The target was a DUF302 domain-containing protein from Rhodocyclales.

Target sequence: MAEILSGRWPFGDNAGAGSGRIAGENVEYLVESSKSFSEVVFDLTPVVQRLGFVVFHHEDLGESVRRHGGDYDEESAVFLIGNYPLLEALLSVAPVSCLALPTRLAVFTRDGATWIGCQRPTAQLGDLAGNAQVVRLAGEIEARLIQIIDEAR

Starting minibinder sequence: SLEAIYQELLRQWEEVADEGERQHAERQAIRRRGAGTKEDKERIEEIVGIERILLNRFNFLISQIKLFQ

A model of the two together, with the target as the first chain:
Amino acid sequence: MAEILSGRWPFGDNAGAGSGRIAGENVEYLVESSKSFSEVVFDLTPVVQRLGFVVFHHEDLGESVRRHGGDYDEESAVFLIGNYPLLEALLSVAPVSCLALPTRLAVFTRDGATWIGCQRPTAQLGDLAGNAQVVRLAGEIEARLIQIIDEAR
Amino acid sequence: SLEAIYQELLRQWEEVADEGERQHAERQAIRRRGAGTKEDKERIEEIVGIERILLNRFNFLISQIKLFQ
Repeated sequence: MAEILSGRWPFGDNAGAGSGRIAGENVEYLVESSKSFSEVVFDLTPVVQRLGFVVFHHEDLGESVRRHGGDYDEESAVFLIGNYPLLEALLSVAPVSCLALPTRLAVFTRDGATWIGCQRPTAQLGDLAGNAQVVRLAGEIEARLIQIIDEAR
Repeated sequence: SLEAIYQELLRQWEEVADEGERQHAERQAIRRRGAGTKEDKERIEEIVGIERILLNRFNFLISQIKLFQ
């Protein structure tokens, strides 16, 4: 069913919104979007799913803070995502990796711009760099995250 | 009949997907023009809201269609 619609809404290609600023280097992959927060959040889940991941949880942090009496007047949301085969492989090789799992994508606003990004798995799991399987799996997850972020932006 | 119900669900699902695609295309067209006015930005937010409603219906119809499989 979803494969039949893979080139169509909601799973269609979202050509990048443009060449917004990229920030972060070795620790994070963080890019600016010309889309609104609402647009990035809406567009993200179909991209995640089309690229083989599931969304375990979505938390609107900004709204949660405001609902509990806070004065946070920007937008901030996180998405916990994963791919069960990659999770199985990583947890089996290095159970301690659960300290960095599940993978998180963040969408937030600052000074009129929307940002989307993640911490790089290759940095988060760097203490395990002596394990070639961990290095390979972290790189594979990271490549997917970059692709998701680039398509959703 | 059960077959007629199934075919109606498929038709409604396709109709929702087509409308979602039209709404998404309009939002993209506004962005291609630069989305420079307050009216453009308000229309984008309205379209996102419509796309959310359509997505909820899209997912509901899939759940119903799966009952026939």

All structures and effects described here came from computation, and none was measured in an experiment.

The first candidate, E45L, was a poorer predicted binder than the starting design, which remained the reference. Glu45, on the binder's second helix, had formed hydrogen bonds with the target's Ser36 and Ser38. Leucine cannot accept such bonds, which may explain why the candidate could not be placed reliably on the target.

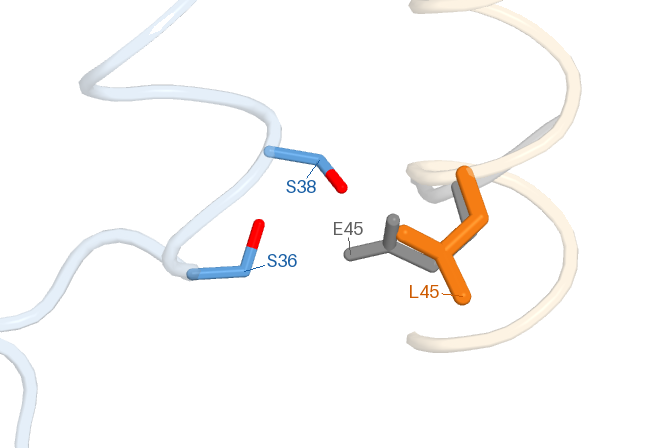
E45L beside target Ser36 and Ser38, with the old side chain in gray, the new one in orange and target residues in blue. Throughout, dashed lines are the polar contacts of just the one model drawn; the text follows the consensus of the predictions, so the two can differ.

R52W was predicted to be highly advantageous and became the reference. On the second helix, Arg52 had rested against the target's Phe42 alone, whereas tryptophan also reached Val41 and Thr45. Its broad ring system probably covered this largely nonpolar face of a target helix better than a flexible, charged side chain could.

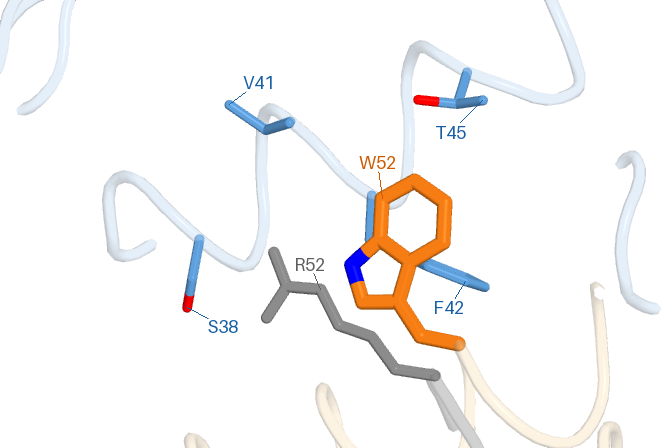
R52W with target Ser38, Val41, Phe42 and Thr45.

Adding L55F/F58Y gave a better predicted binder, and both replacements were carried forward. Further along the second helix, Phe55 kept leucine's contacts with target Trp9, Pro10 and Phe42 and extended to Thr45 and Pro46. Tyr58 stayed against target Trp9, Pro10 and Phe11 but no longer met Leu5. The binder's Asn59 also gained a hydrogen bond to target Gln49. Wider aromatic packing is a plausible explanation, although neither replacement can be credited separately.

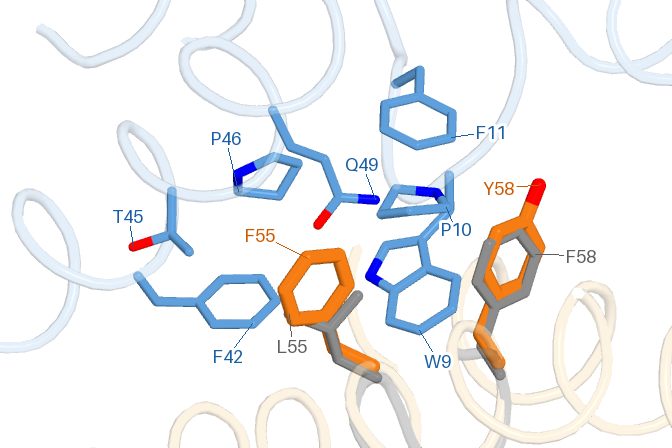
L55F/F58Y among target Trp9, Pro10, Phe11, Phe42, Thr45, Pro46 and Gln49.

W52M/Y58W was predicted to be severely damaging. Met52 touched only the target's Phe42, giving up Val41 and Thr45. Trp58 formed a hydrogen bond to the backbone of target Arg8 and stayed on Trp9 and Pro10, but left Phe11. Reduced coverage at position 52 may have been costly, though the bulkier ring at 58 could also have contributed.

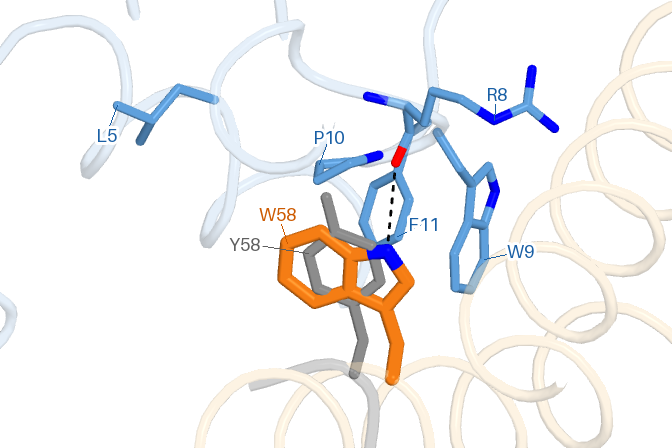
Y58W with target Leu5, Arg8, Trp9, Pro10 and Phe11.

H24R, on the first helix, was predicted to be tolerated, but with no clear gain it was not adopted. Arginine lay against target Trp9 as histidine had, and added a hydrogen bond to the backbone of Phe11. Meanwhile, the binder's Glu21 traded its salt bridge with target Arg8 for a hydrogen bond to the Trp9 backbone. These changes may have offset each other.

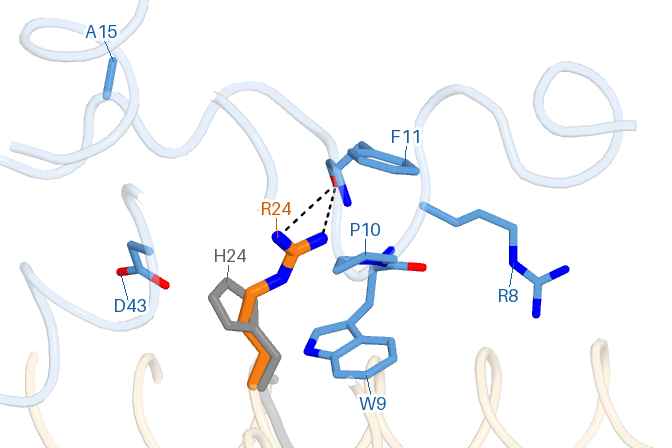
H24R near target Arg8, Trp9, Pro10 and Phe11.

With E51I, the candidate was a much poorer predicted binder. Glu51, on the second helix, had hydrogen-bonded to target Trp9 and packed against Phe42, while sitting close to the like charge of Asp43. Isoleucine removed that charge, yet no dependable binding arrangement emerged. Its short, branched side chain may have fitted badly between the target's aromatic rings.

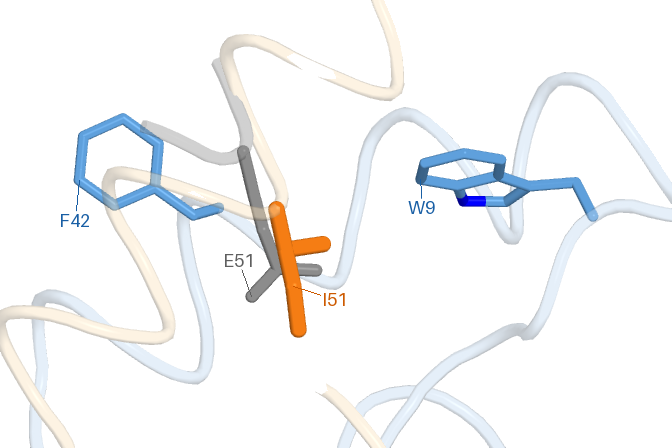
E51I beside target Trp9 and Phe42.

The pair W52R/F55Y was predicted to be very damaging. Arg52 retained only the contact with target Phe42. Tyr55 kept target Trp9 and Phe42, picked up Phe11 and hydrogen-bonded to Gln49, but lost Pro10, Thr45 and Pro46. Both positions thus covered less of the target helix, a loss that the new polar bond apparently could not repay.

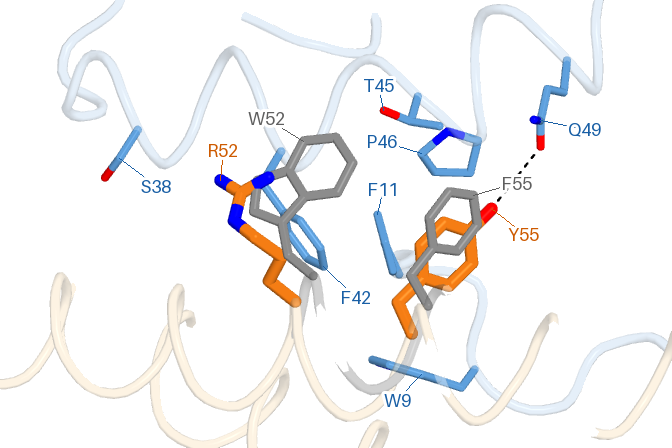
W52R/F55Y with target Trp9, Phe11, Phe42, Thr45, Pro46 and Gln49.

N59L yielded a poorer predicted binder. The amide of Asn59, on the second helix, had hydrogen-bonded to target Gln49, whereas leucine found no lasting partner. The binder's Glu51 also lost its bond to target Trp9. Position 59 seemed to benefit more from a polar group able to reach Gln49 than from added hydrophobicity.

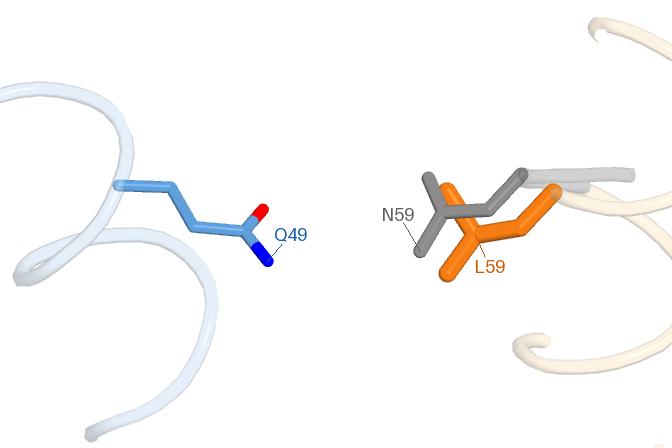
N59L next to target Gln49.

E21Q/I44H was predicted to be strongly damaging. In the reference, Glu21 on the first helix formed a salt bridge with target Arg8, and Ile44 on the second packed against target Glu39. The replacements neutralized the former and put a polar ring in place of the latter. The modelled complex was too uncertain to show which mattered more.

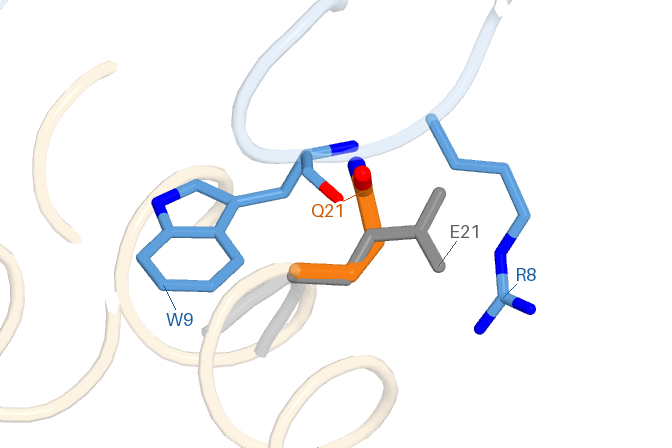
E21Q near target Arg8 and Trp9, with the candidate overlaid on the earlier design's pose.

For H24W the prediction was essentially neutral, and the reference was kept. Tryptophan contacted target Trp9 just as histidine had, and the binder's Glu21 again switched from target Arg8 to the Trp9 backbone. Since histidine, arginine and tryptophan performed alike, position 24 appeared to be permissive.

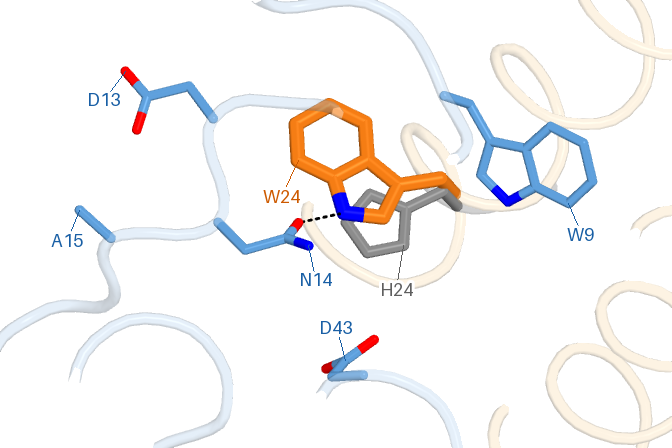
H24W with target Trp9, Asp13, Asn14, Ala15 and Asp43.

E14M/R27M produced a far poorer predicted binder. Both original residues formed salt bridges from the first helix, Glu14 with target Arg8 and Arg27 with target Glu39 and Asp43. Methionine can pack but cannot pair with a charge, and the candidate had no well-defined position on the target. Lost charge complementarity was a likely cause, though the two sites were not separated.

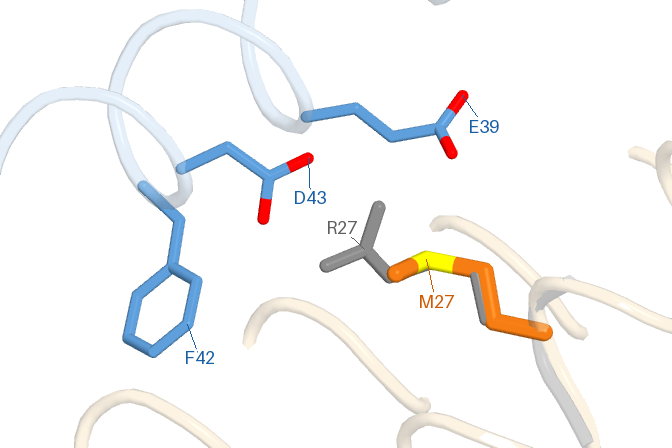
R27M near target Glu39, Phe42 and Asp43, with the candidate overlaid on the earlier design's pose.

On its own, the reversion W52R was predicted to be highly damaging. Arginine again reached target Phe42 but neither Val41 nor Thr45, and the bond between binder Asn59 and target Gln49 disappeared. This isolated the value of Trp52. It also showed that the reversion could have accounted for the W52R/F55Y result, leaving the effect of Tyr55 unresolved.

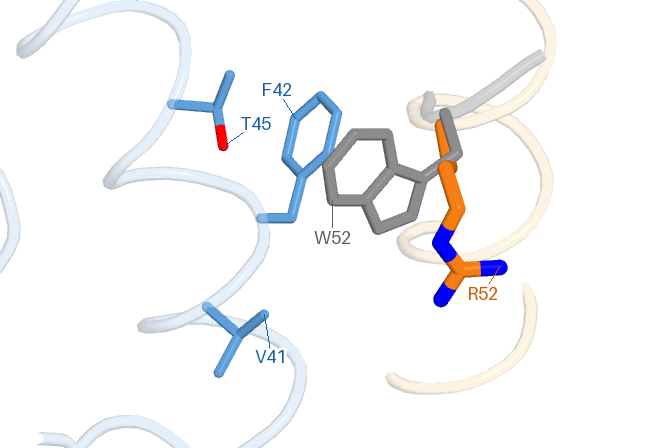
W52R against target Val41, Phe42 and Thr45.

The candidate carrying R27Y/E45F was a much poorer predicted binder. Tyrosine lacked the charge with which Arg27 had engaged target Glu39 and Asp43, and phenylalanine could not reproduce the hydrogen bonds from Glu45 to target Ser36 and Ser38. No credible complex was obtained, suggesting that aromatic bulk was a poor substitute for polar pairing in this region.

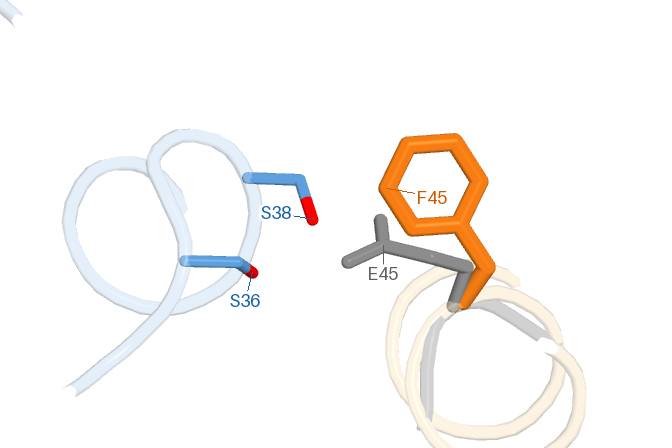
E45F near target Ser36 and Ser38, with the candidate overlaid on the earlier design's pose.

A large penalty was predicted for I44V/E45L. Valine shortened the side chain that had packed against target Glu39, while leucine removed the group that bonded to target Ser36 and Ser38. The binder's placement was again uncertain. E45L had already been damaging alone in the starting design, so Val44 could not be judged from this pair.

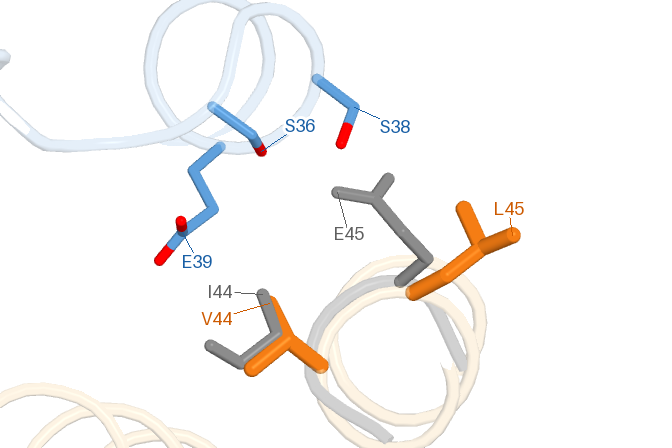
I44V/E45L near target Ser36, Ser38 and Glu39, with the candidate overlaid on the earlier design's pose.

A17R/E45P was predicted to be damaging. On the first helix, Ala17 had only grazed target Arg8 and Trp9, and arginine merely brushed Pro10. Pro45 made no persistent contact in place of the bonds to the target serines. The binder shifted, and its Glu21 lost the salt bridge to target Arg8. Proline's tendency to distort helices may have added to the cost.

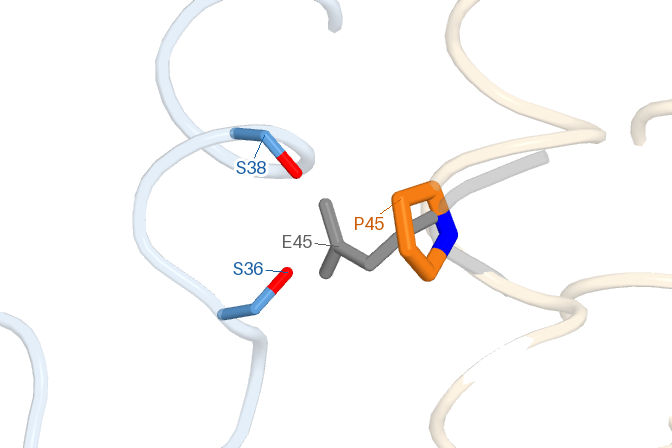
E45P beside target Ser36 and Ser38.

W13H/E51M was a better predicted binder and became the new reference. On the first helix, Trp13 had made only marginal contact with target Met1, whereas histidine packed against Leu5. Met51 gave up glutamate's hydrogen bond to target Trp9 but nestled against Trp9, Phe11 and Phe42, with no charge to repel Asp43. The binder moved, bringing its Ala17 against target Arg8 and its Glu21 and His24 against Phe11.

Given the E51I result, removing the charge was not sufficient by itself. Methionine's longer, unbranched chain may have fitted where isoleucine did not, although His13 could share the credit.

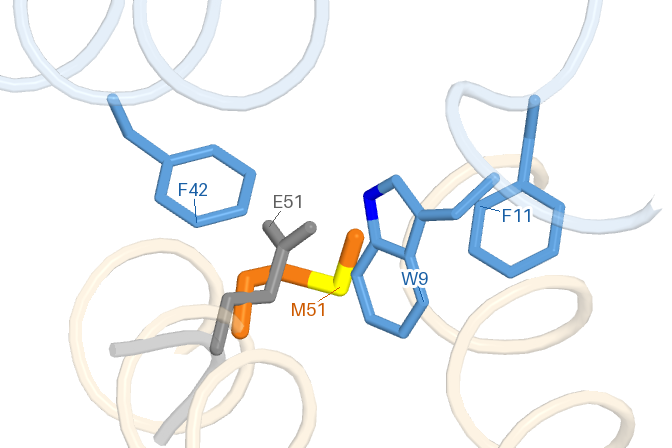
E51M among target Trp9, Phe11 and Phe42.

I44T was predicted to be damaging. Threonine still packed against target Glu39, and the binder's Arg31 even gained contact with target Lys35, so the contacts offered no clear explanation. A smaller, more polar side chain may simply have packed less effectively than isoleucine.

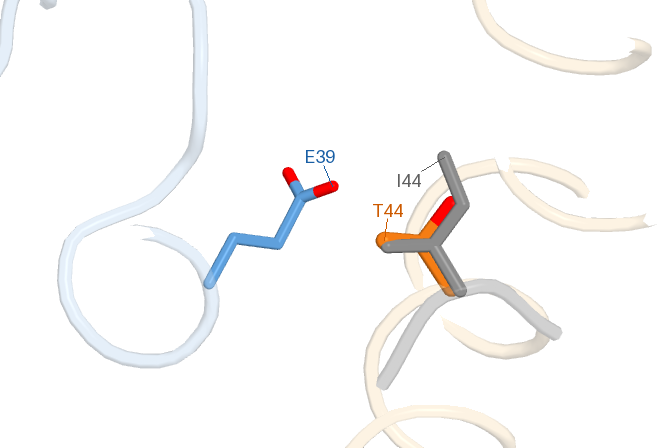
I44T against target Glu39.

R31Q/N59S made for a far poorer predicted binder. Arg31, on the first helix, had formed a salt bridge with target Glu39 and a hydrogen bond to the Ser34 backbone. Glutamine touched target Lys35 and hydrogen-bonded to Glu39, but without the charge pairing or the backbone bond. Ser59, perhaps too short, did not maintain the link to target Gln49. Either loss could have contributed.

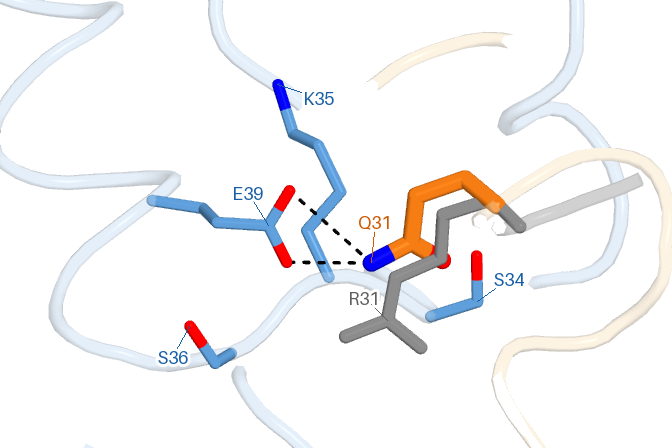
R31Q with target Ser34, Lys35, Ser36 and Glu39.

L10Y/W52D was predicted to be severely damaging, and its mode of binding could not be modelled with confidence. Leu10, on the first helix, had been only in glancing contact with target Leu5. Aspartate put a small, charged group where Trp52 had covered target Val41, Phe42 and Thr45. That was the likelier cause, given the other results at position 52, but Tyr10 was not tested alone.

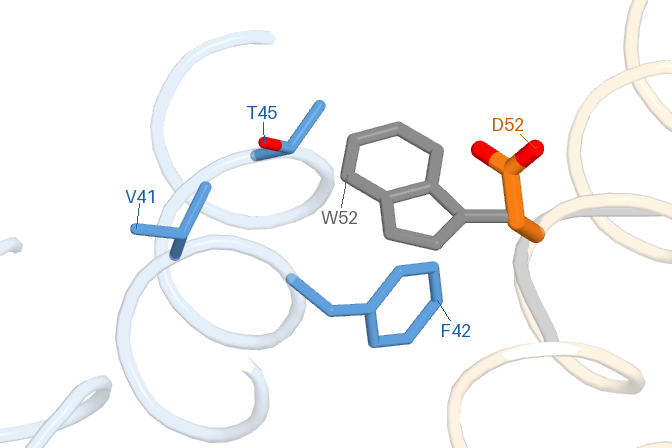
W52D near target Val41, Phe42 and Thr45, with the candidate overlaid on the earlier design's pose.

The best design overall carried W13H/E51M/R52W/L55F/F58Y. It was a far better predicted binder than the starting design, and its interface was modelled with confidence.

Final sequence: SLEAIYQELLRQHEEVADEGERQHAERQAIRRRGAGTKEDKERIEEIVGIMWILFNRYNFLISQIKLFQ

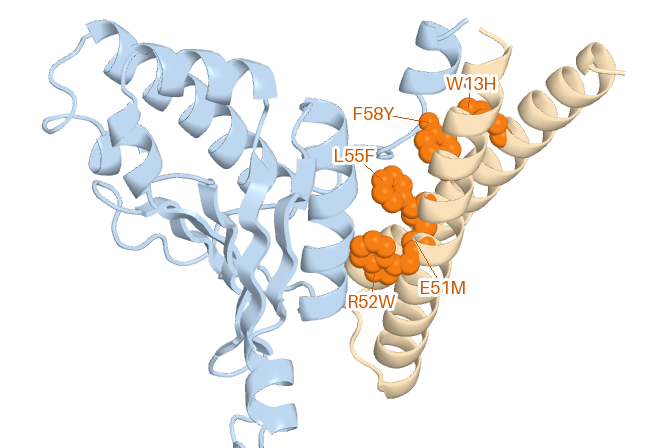
The final complex, with the target in pale blue, the binder in pale orange and side chains that differ from the start as orange spheres.

For this target, the predictions favored a hydrophobic, aromatic core on the binder's second helix. The clearest preference was for tryptophan at 52, spanning target Val41, Phe42 and Thr45. Met51, Phe55 and Tyr58 completed the packing around target Trp9 and Phe42, and His13 on the first helix met target Leu5. These four were gained in pairs, so their individual contributions remained uncertain.

Around that core, the predictions favored keeping polar partners: Glu45 for target Ser36 and Ser38, and Asn59 for target Gln49. Isoleucine was preferred to threonine at 44, against target Glu39. Evidence from paired replacements also supported binder Arg27 and Arg31 opposite the target's acidic Glu39 and Asp43 patch, and acidic side chains at binder positions 14 and 21 opposite target Arg8. Position 24 accepted varied large side chains without predicted benefit.

The changes to avoid, by these predictions, were smaller or charged residues at 52, isoleucine at 51, and nonpolar replacements for the binder's contacts with the target's serines, Gln49 and charged side chains.